# Designing a minibinder against UPF0102 protein GXZ70_06230

The target is UPF0102 protein GXZ70_06230: MSIGSYGEDLAERFLINKGYKILERNFRCRLGEIDIIAMDGTVLVFIEVKTRRNQKFGLPCEAITSEKFRHLKKAATYYAMVSSMETYDMRIDVIEILIKGGKHYLHHLENAQR

The starting minibinder is: MSKAERDLAELRRRIIAAETPEEAIAALADFARRNPDYTSEIVILDANGGLLARFRNGRFRVSYEPR

Backbone model:
């Protein structure tokens, strides 16, 4: 299992334990891809998962360029359209996971728009 | 950089340096005390994904007890 797949599994379990309903994993279209799509009550949430083993890179936001964020938004809009969910409130979140020895750090950043 | 961003960077450094669960939990506890209004959720998990400590909505809780 790759570190990225492991991180997405951890993120999914975390979201389920938090009360989210998972709709889809690894959605892909020509406009981009989305790691996890879920419902937080009545809010449609699109989640980017960042998993790493060390802290060579900076804050969670450094892994999401403005260009990447635009592609994520386009893919999210497309998903809502094809799933007939355009009327739901929508949110983009980031989950950062740091894998370190016998412990993990998980940071759920809600509304990571920028 | 905002205060929260500086404190998050320090938290990450302490998590990487931590050699025991207690050290990682202490790092999160210190972040929680310094940032009671921070709104995102942060957790420390064991290797199996079990909850050791959680900061959410300005509240810090430990699920791990030292032996």
């Amino acid at each position: 299992m790759s570190i990225g797949s492991y991180g997405e599994d951890l993120a999914e379990r975390f979201l389920i334990n938090k009360g989210y309903k998972i709709l889809e994993r690894n959605f892909r279209c020509r406009l981009g891809e989305i790691d996890i799509i879920a419902m937080d009550g009545t809010v449609l949430v699109f989640i980017e998962v960042k998993t790493r083993r060390n802290q060579k890179f900076g804050l969670p936001c450094e892994a999401i360029t403005s260009e990447k964020f635009r592609h994520l938004k386009k893919a999210a809009t497309y998903y809502a359209m094809v799933s007939s969910m355009e009327t739901y409130d929508m949110r983009i979140d980031v989950i950062e996971i740091l894998i370190k020895g016998g412990k993990h750090y998980l940071h759920h950043l809600e509304n990571a728009q920028r | 950089m905002s205060k929260a961003e500086r404190d998050l960077a320090e938290l990450r450094r302490r998590i990487i340096a931590a050699e025991t669960p207690e050290e990682a939990i202490a790092a999160l506890a210190d972040f929680a005390r310094r940032n009671p209004d921070y709104t995102s959720e942060i957790v420390i998990l064991d290797a199996n994904g079990g909850l050791l400590a959680r900061f959410r909505n300005g509240r810090f809780r430990v699920s791990y007890e030292p032996r």

All structures and outcomes here are computed predictions, and none comes from a binding experiment.

## Step 1

What happens on swapping binder glutamate 41 to aspartate and leucine 45 to tyrosine?

The pair is predicted to be strongly deleterious, so the starting design remains the incumbent, the best so far. Both sites lie on the binder's first strand and keep their backbone hydrogen bonds to the target. The shorter Asp41 retains a salt bridge to target Lys18 but loses packing on target Phe14. Tyr45 adds contact with target His104 and Leu106, while binder Val43 loses its packing on the latter. Either swap could be responsible.

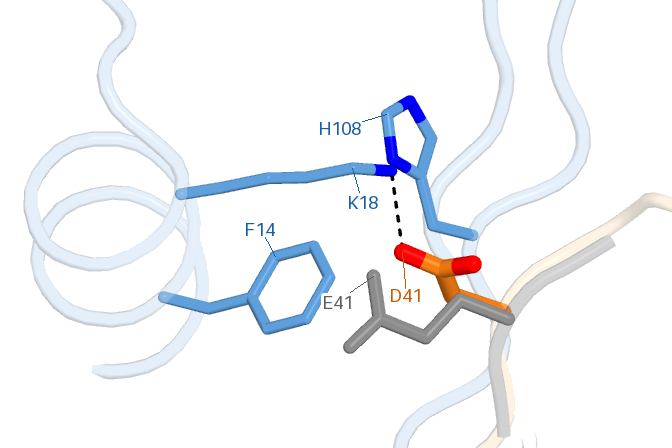
Glutamate 41 to aspartate, with the old side chain gray, the new one orange, and target Phe14, Lys18 and His108 blue. In every panel, a dashed line is a polar contact in that particular model; the text follows the consensus of the predictions, so the two can differ.

## Step 2

How does the binder fare with alanine 9 to glycine and glutamate 41 to leucine?

It is a much poorer predicted binder. Gly9, in the first helix, gives up a faint contact with target Leu59. Leu41 still meets target Phe14 and rests against Lys18, but cannot form the salt bridge. The missing charge and glycine's tendency to loosen helices are both plausible costs.

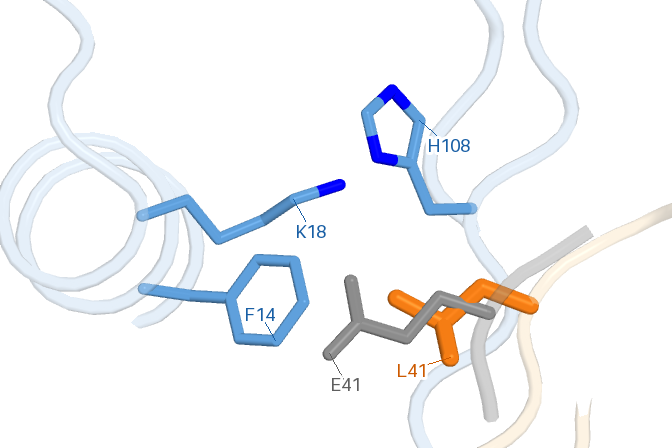
Glutamate 41 to leucine, near target Phe14, Lys18 and His108.

## Step 3

What does swapping binder valine 43 to phenylalanine do?

The predicted effect is strongly negative. Val43, midway along the first strand, nestles against target Phe14 and Leu106 and pairs with the Leu106 backbone. The variant cannot be placed reliably on the target, perhaps because the ring is too large for this space.

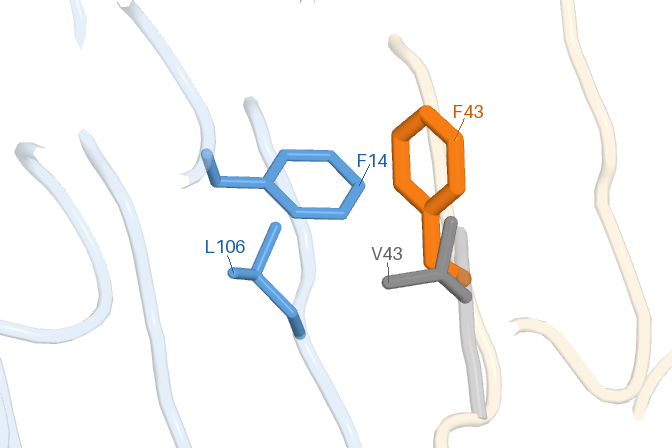
Valine 43 to phenylalanine, with target Phe14 and Leu106.

## Step 4

What about binder glutamate 41 to leucine on its own?

This is expected to hurt badly. The backbone bond to target His108 and the packing on Phe14 persist, but nonpolar contact replaces the salt bridge to target Lys18. A new bridge from binder Arg56 to target Glu110 does not compensate. Together with the aspartate variant, this suggests that glutamate supplies both charge and reach.

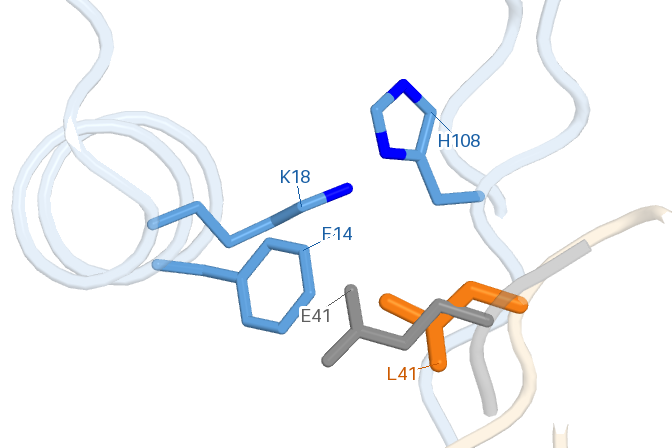
Glutamate 41 to leucine, beside target Phe14, Lys18 and His108.

## Step 5

What follows from swapping binder arginine 12 to isoleucine?

The swap is predicted to be neutral, and the incumbent stays. From the first helix, Arg12 forms a salt bridge with target Glu96 and touches Pro60 and Tyr105, but sits near the positive target Arg52. Ile12 lies against target Gln55 and Tyr105. Losing an attraction and a repulsion together may roughly cancel out.

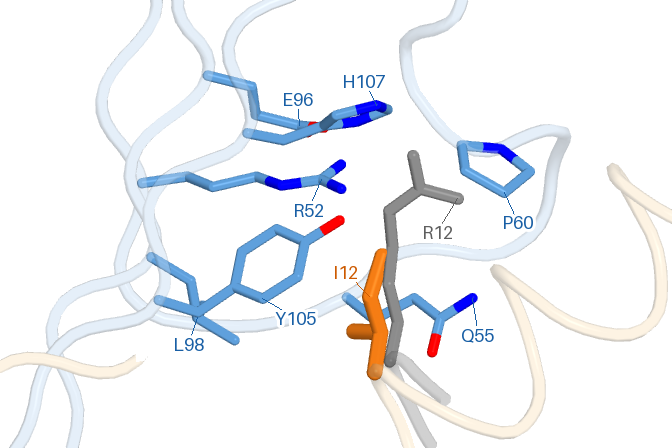
Arginine 12 to isoleucine, among target Arg52, Gln55, Pro60, Glu96 and Tyr105.

## Step 6

How does the binder respond to swapping valine 43 to proline?

Proline is predicted to be severely damaging. No dependable bound arrangement emerges, so its contacts are unknown. Proline lacks a backbone amide hydrogen and fits strands poorly, so it probably disrupts the pairing that valine makes with target Leu106.

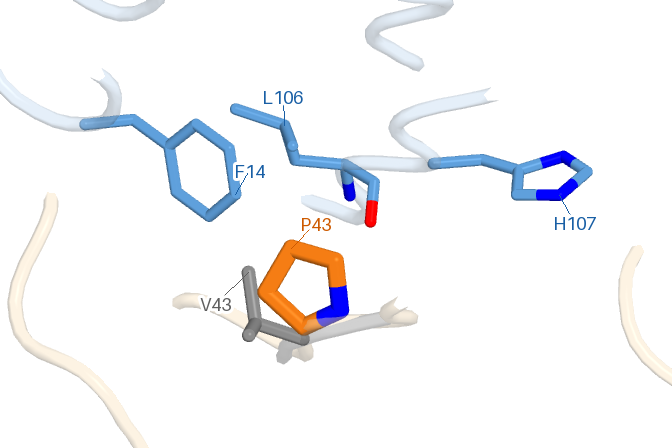
Valine 43 to proline, overlaid on the incumbent's pose, with target Phe14, Leu106 and His107.

## Step 7

What comes of swapping binder valine 43 to methionine and alanine 47 to glutamine?

The result is a far poorer predicted binder. Met43 keeps the backbone pairing and contact with target Phe14, but stops packing against target Leu106. In the loop after the strand, Gln47 holds on to target Gly102 but loses a backbone hydrogen bond to target Tyr6. Compact, branched valine may fit the strand better, though neither swap is isolated.

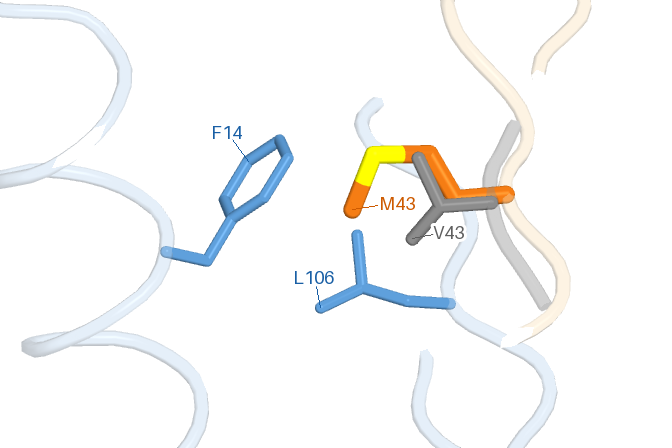
Valine 43 to methionine, with target Phe14 and Leu106.

## Step 8

What is the effect of binder leucine 8 to phenylalanine with serine 40 to methionine?

Together they are expected to hurt considerably. Phe8, in the first helix, meets target His107 as leucine does. Met40, just before the first strand, keeps contact with target Leu109 but trades His107 for Glu110. Binder Arg12 also leaves target Pro60. The added bulk at either site may shift the fit.

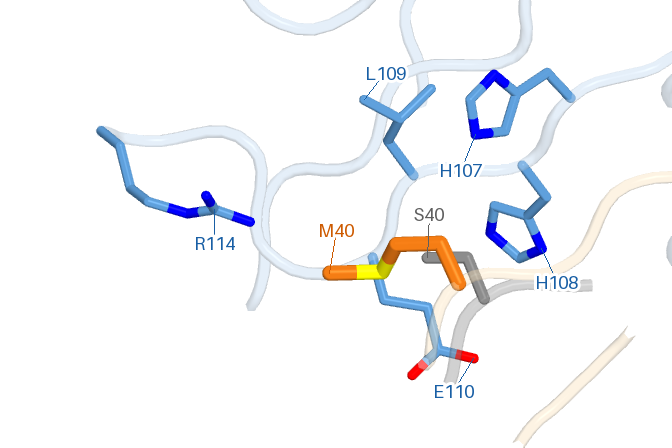
Serine 40 to methionine, near target His107, His108, Leu109 and Glu110.

## Step 9

How do leucine 11 to phenylalanine and isoleucine 44 to leucine affect the binder?

Their predicted effect is sharply negative. Phe11 stays against target Tyr105 from the helix, and Leu44 turns a glancing contact with that ring into packing from the strand. Binder Leu45 gains target Leu10, while binder Ile16 loses target Leu98. These contacts do not readily explain so large a drop.

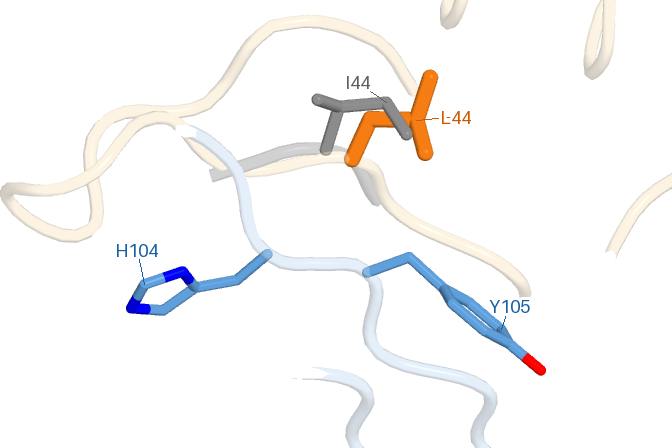
Isoleucine 44 to leucine, beside target His104 and Tyr105.

## Step 10

What happens on swapping binder isoleucine 15 to leucine?

The swap is predicted to be deleterious. Leu15 still touches target Tyr105, but its helix neighbours Leu11 and Arg12 lose that ring as binder Ala24 and Ile44 gain it. Since the side chains are equal in size, the different branching probably changes how the helix sits.

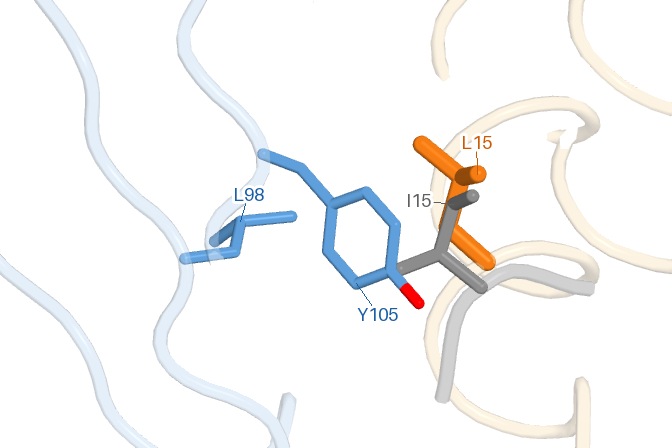
Isoleucine 15 to leucine, with target Leu98 and Tyr105.

## Step 11

How does the binder fare with alanine 9 to glutamate and isoleucine 16 to valine?

It is a better predicted binder, and both first-helix swaps enter the incumbent. Glu9 has no lasting target contact, where alanine grazes target Leu59. Val16 settles against target Asn54, giving up isoleucine's packing on target Gln55 and Leu98 and its backbone bond to Lys100. The contacts do not explain the gain, and neither swap can be credited alone.

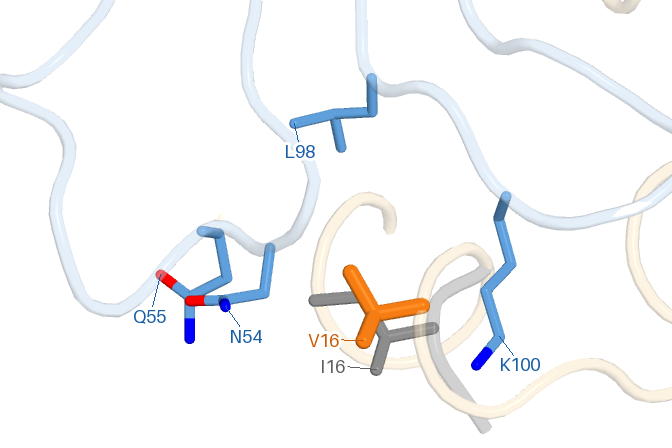
Isoleucine 16 to valine, among target Asn54, Gln55, Leu98 and Lys100.

## Step 12

What do binder alanine 47 to tryptophan and glycine 49 to proline do together?

They are predicted to be highly damaging. In the incumbent's loop, Ala47 fits against target Gly102 and Gly49 brushes target Leu10 and Arg13. The variant's placement is uncertain. Tryptophan may be too bulky, or proline may forbid a turn that glycine allows.

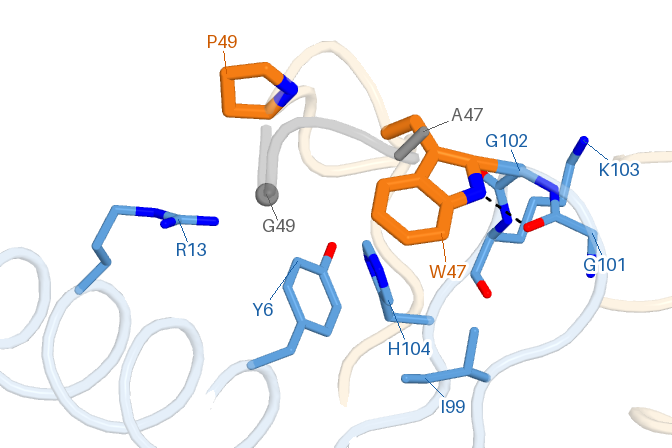
Alanine 47 to tryptophan and glycine 49 to proline, near target Tyr6, Arg13 and Gly102.

## Step 13

What follows from swapping binder alanine 47 to serine?

Serine is predicted to be tolerated, with no clear gain, so the incumbent keeps alanine. The backbone hydrogen bonds to target Tyr6 and Gly102 remain, as does the packing on Gly102. Another small side chain appears to leave this loop's fit intact.

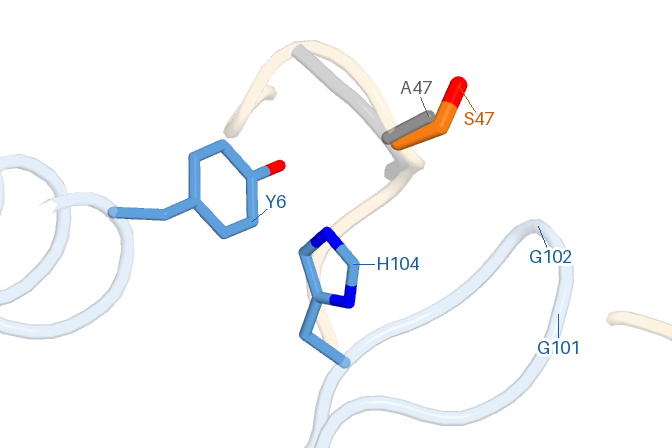
Alanine 47 to serine, with target Tyr6, Gly101, Gly102 and His104.

## Step 14

What comes of swapping binder serine 40 to glutamate and glutamate 41 to valine?

The predicted effect is heavily negative, and no trustworthy pose results. The incumbent's Ser40 only skims the target, whereas Glu41 engages target Phe14 and Lys18. A glutamate one position earlier seems unable to stand in, although it could also do harm of its own.

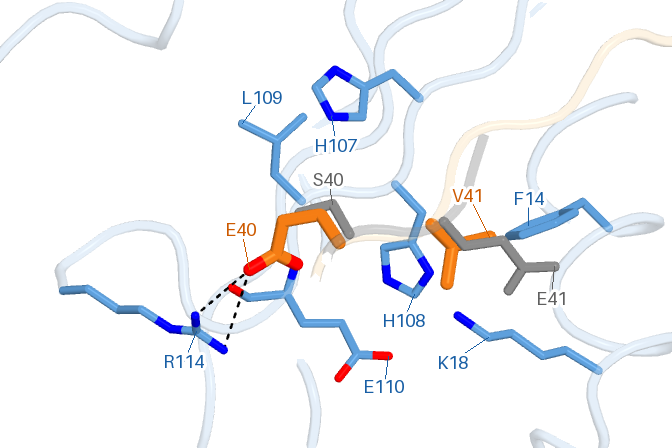
Serine 40 to glutamate and glutamate 41 to valine, near target Phe14, Lys18, His108 and Glu110.

## Step 15

How do isoleucine 15 to valine and phenylalanine 55 to serine affect the binder?

The pair is predicted to be beneficial and is carried forward. Val15 keeps the packing on target Tyr105 and adds a backbone hydrogen bond to target Lys103. Binder Leu45 and Ala47 gain contacts with target His104, and binder Arg56 bridges to target Glu110. Valine retains the branching near the backbone that leucine lacks, and its smaller size may allow closer seating. Position 55, on the second strand, has no persistent target contact before or after, but could contribute indirectly.

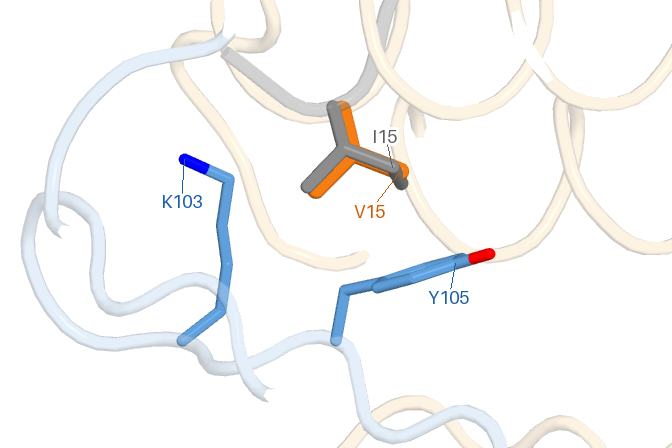
Isoleucine 15 to valine, beside target Lys103 and Tyr105.

## Step 16

What does swapping binder alanine 18 to aspartate do?

It is expected to help, and Asp18 joins the incumbent. This loop position makes the same backbone hydrogen bond to target Lys103 either way, so no new contact explains the gain. A negative charge may suit the nearby target lysines, or aspartate may steady the loop.

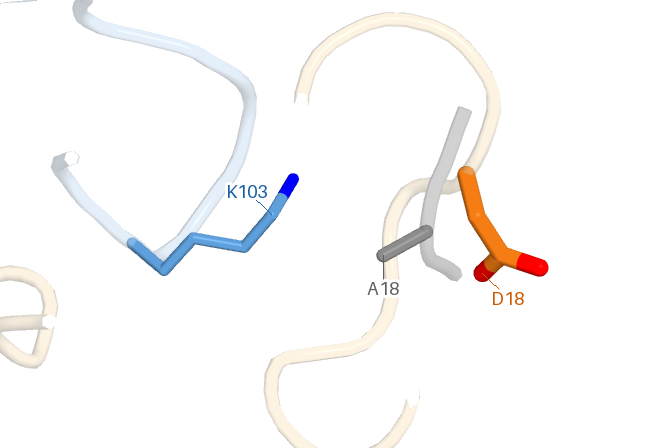
Alanine 18 to aspartate, with target Lys103.

## Step 17

How does the binder respond to swapping leucine 11 to tyrosine?

Tyrosine is predicted to be very deleterious. Leucine sits against target Tyr105, whereas Tyr11 hardly reaches it. Binder Arg12 also loses that ring, and binder Val15 and Ala24 lose contacts with target Lys103, though other contacts form. An aromatic ring here may displace the helix, which would also fit the phenylalanine variant in step 9.

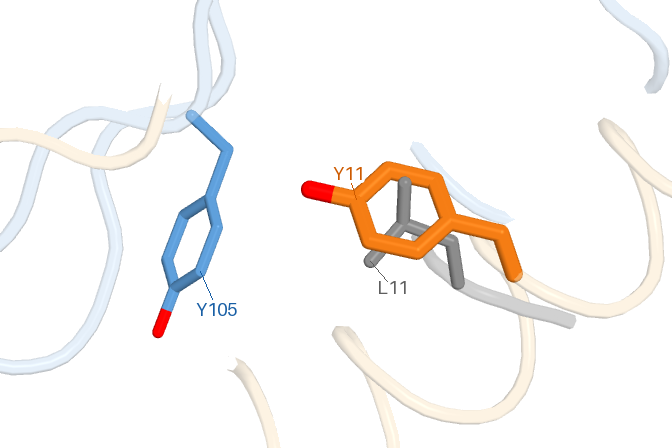
Leucine 11 to tyrosine, beside target Tyr105.

## Step 18

What is the effect of binder arginine 12 to tryptophan?

The variant is a poorer predicted binder. Trp12 preserves packing on target Leu98 and Tyr105 and adds Arg52, but forfeits the salt bridge to target Glu96. Isoleucine loses that bridge without penalty in an earlier incumbent, so tryptophan's bulk may be part of the cost.

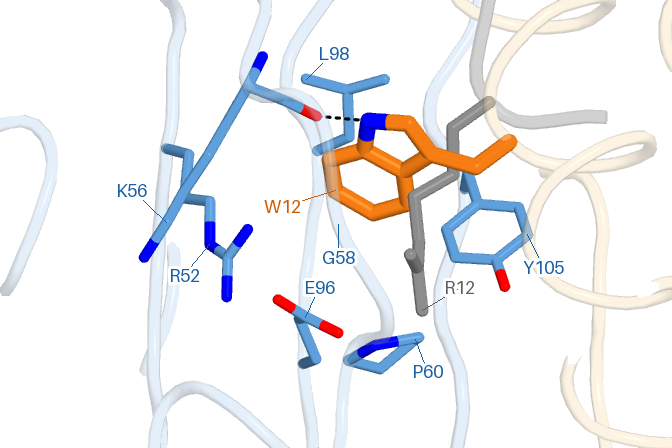
Arginine 12 to tryptophan, among target Arg52, Glu96, Leu98 and Tyr105.

## Step 19

What happens with binder glutamate 9 to glutamine and aspartate 18 to tryptophan?

The combination is expected to hurt greatly. Gln9 rests on target Pro60, where glutamate only grazes target Leu59, and Trp18 keeps the backbone bond to target Lys103. The contacts leave the drop unexplained, though removing two negative charges may matter.

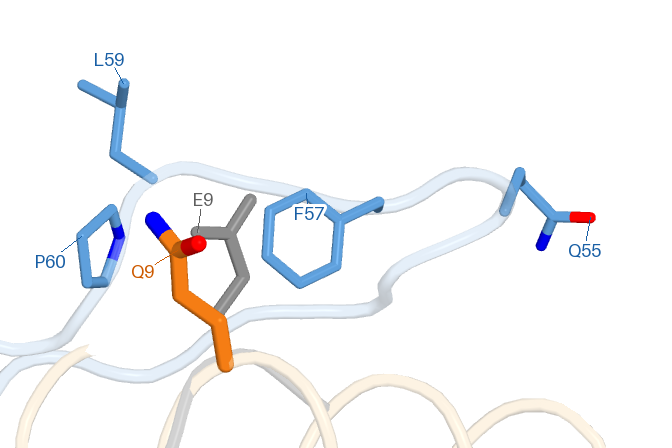
Glutamate 9 to glutamine, near target Gln55, Phe57, Leu59 and Pro60.

## What this target wants

The best design overall is the incumbent from step 16: MSKAERDLEELRRRVVADETPEEAIAALADFARRNPDYTSEIVILDANGGLLARSRNGRFRVSYEPR

It carries Glu9, Val15, Val16, Asp18 and Ser55, and is a far better predicted binder than the start, with a confidently modelled interface.

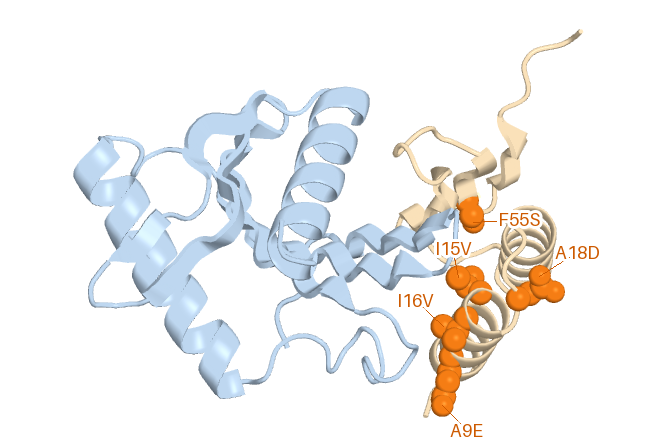
The final complex, with the target pale blue, the binder pale orange, and side chains that differ from the start as orange spheres.

The predictions favor a binder strand whose residues 41, 43 and 45 pair with the backbone of target His108, Leu106 and His104. Glutamate at 41 reaches both target Phe14 and Lys18, and compact valine at 43 fits against target Phe14 and Leu106. Binder position 47 suits a small residue, alanine or serine, beside target Gly102.

On the binder's first helix, they favor leucine at 11 and valine at 15 against target Tyr105, followed by aspartate at loop position 18 near target Lys103. Binder position 12 accepts arginine or, in the starting design, isoleucine. The binder's Glu9, Val16, Val15 and Ser55 are supported only as parts of paired swaps.

The predictions argue against removing the charge at binder position 41, placing proline or a bulky ring at 43, and using leucine at 15, tyrosine at 11 or tryptophan at 12. Every variant that introduces an aromatic side chain is a poorer predicted binder, even where it adds contacts.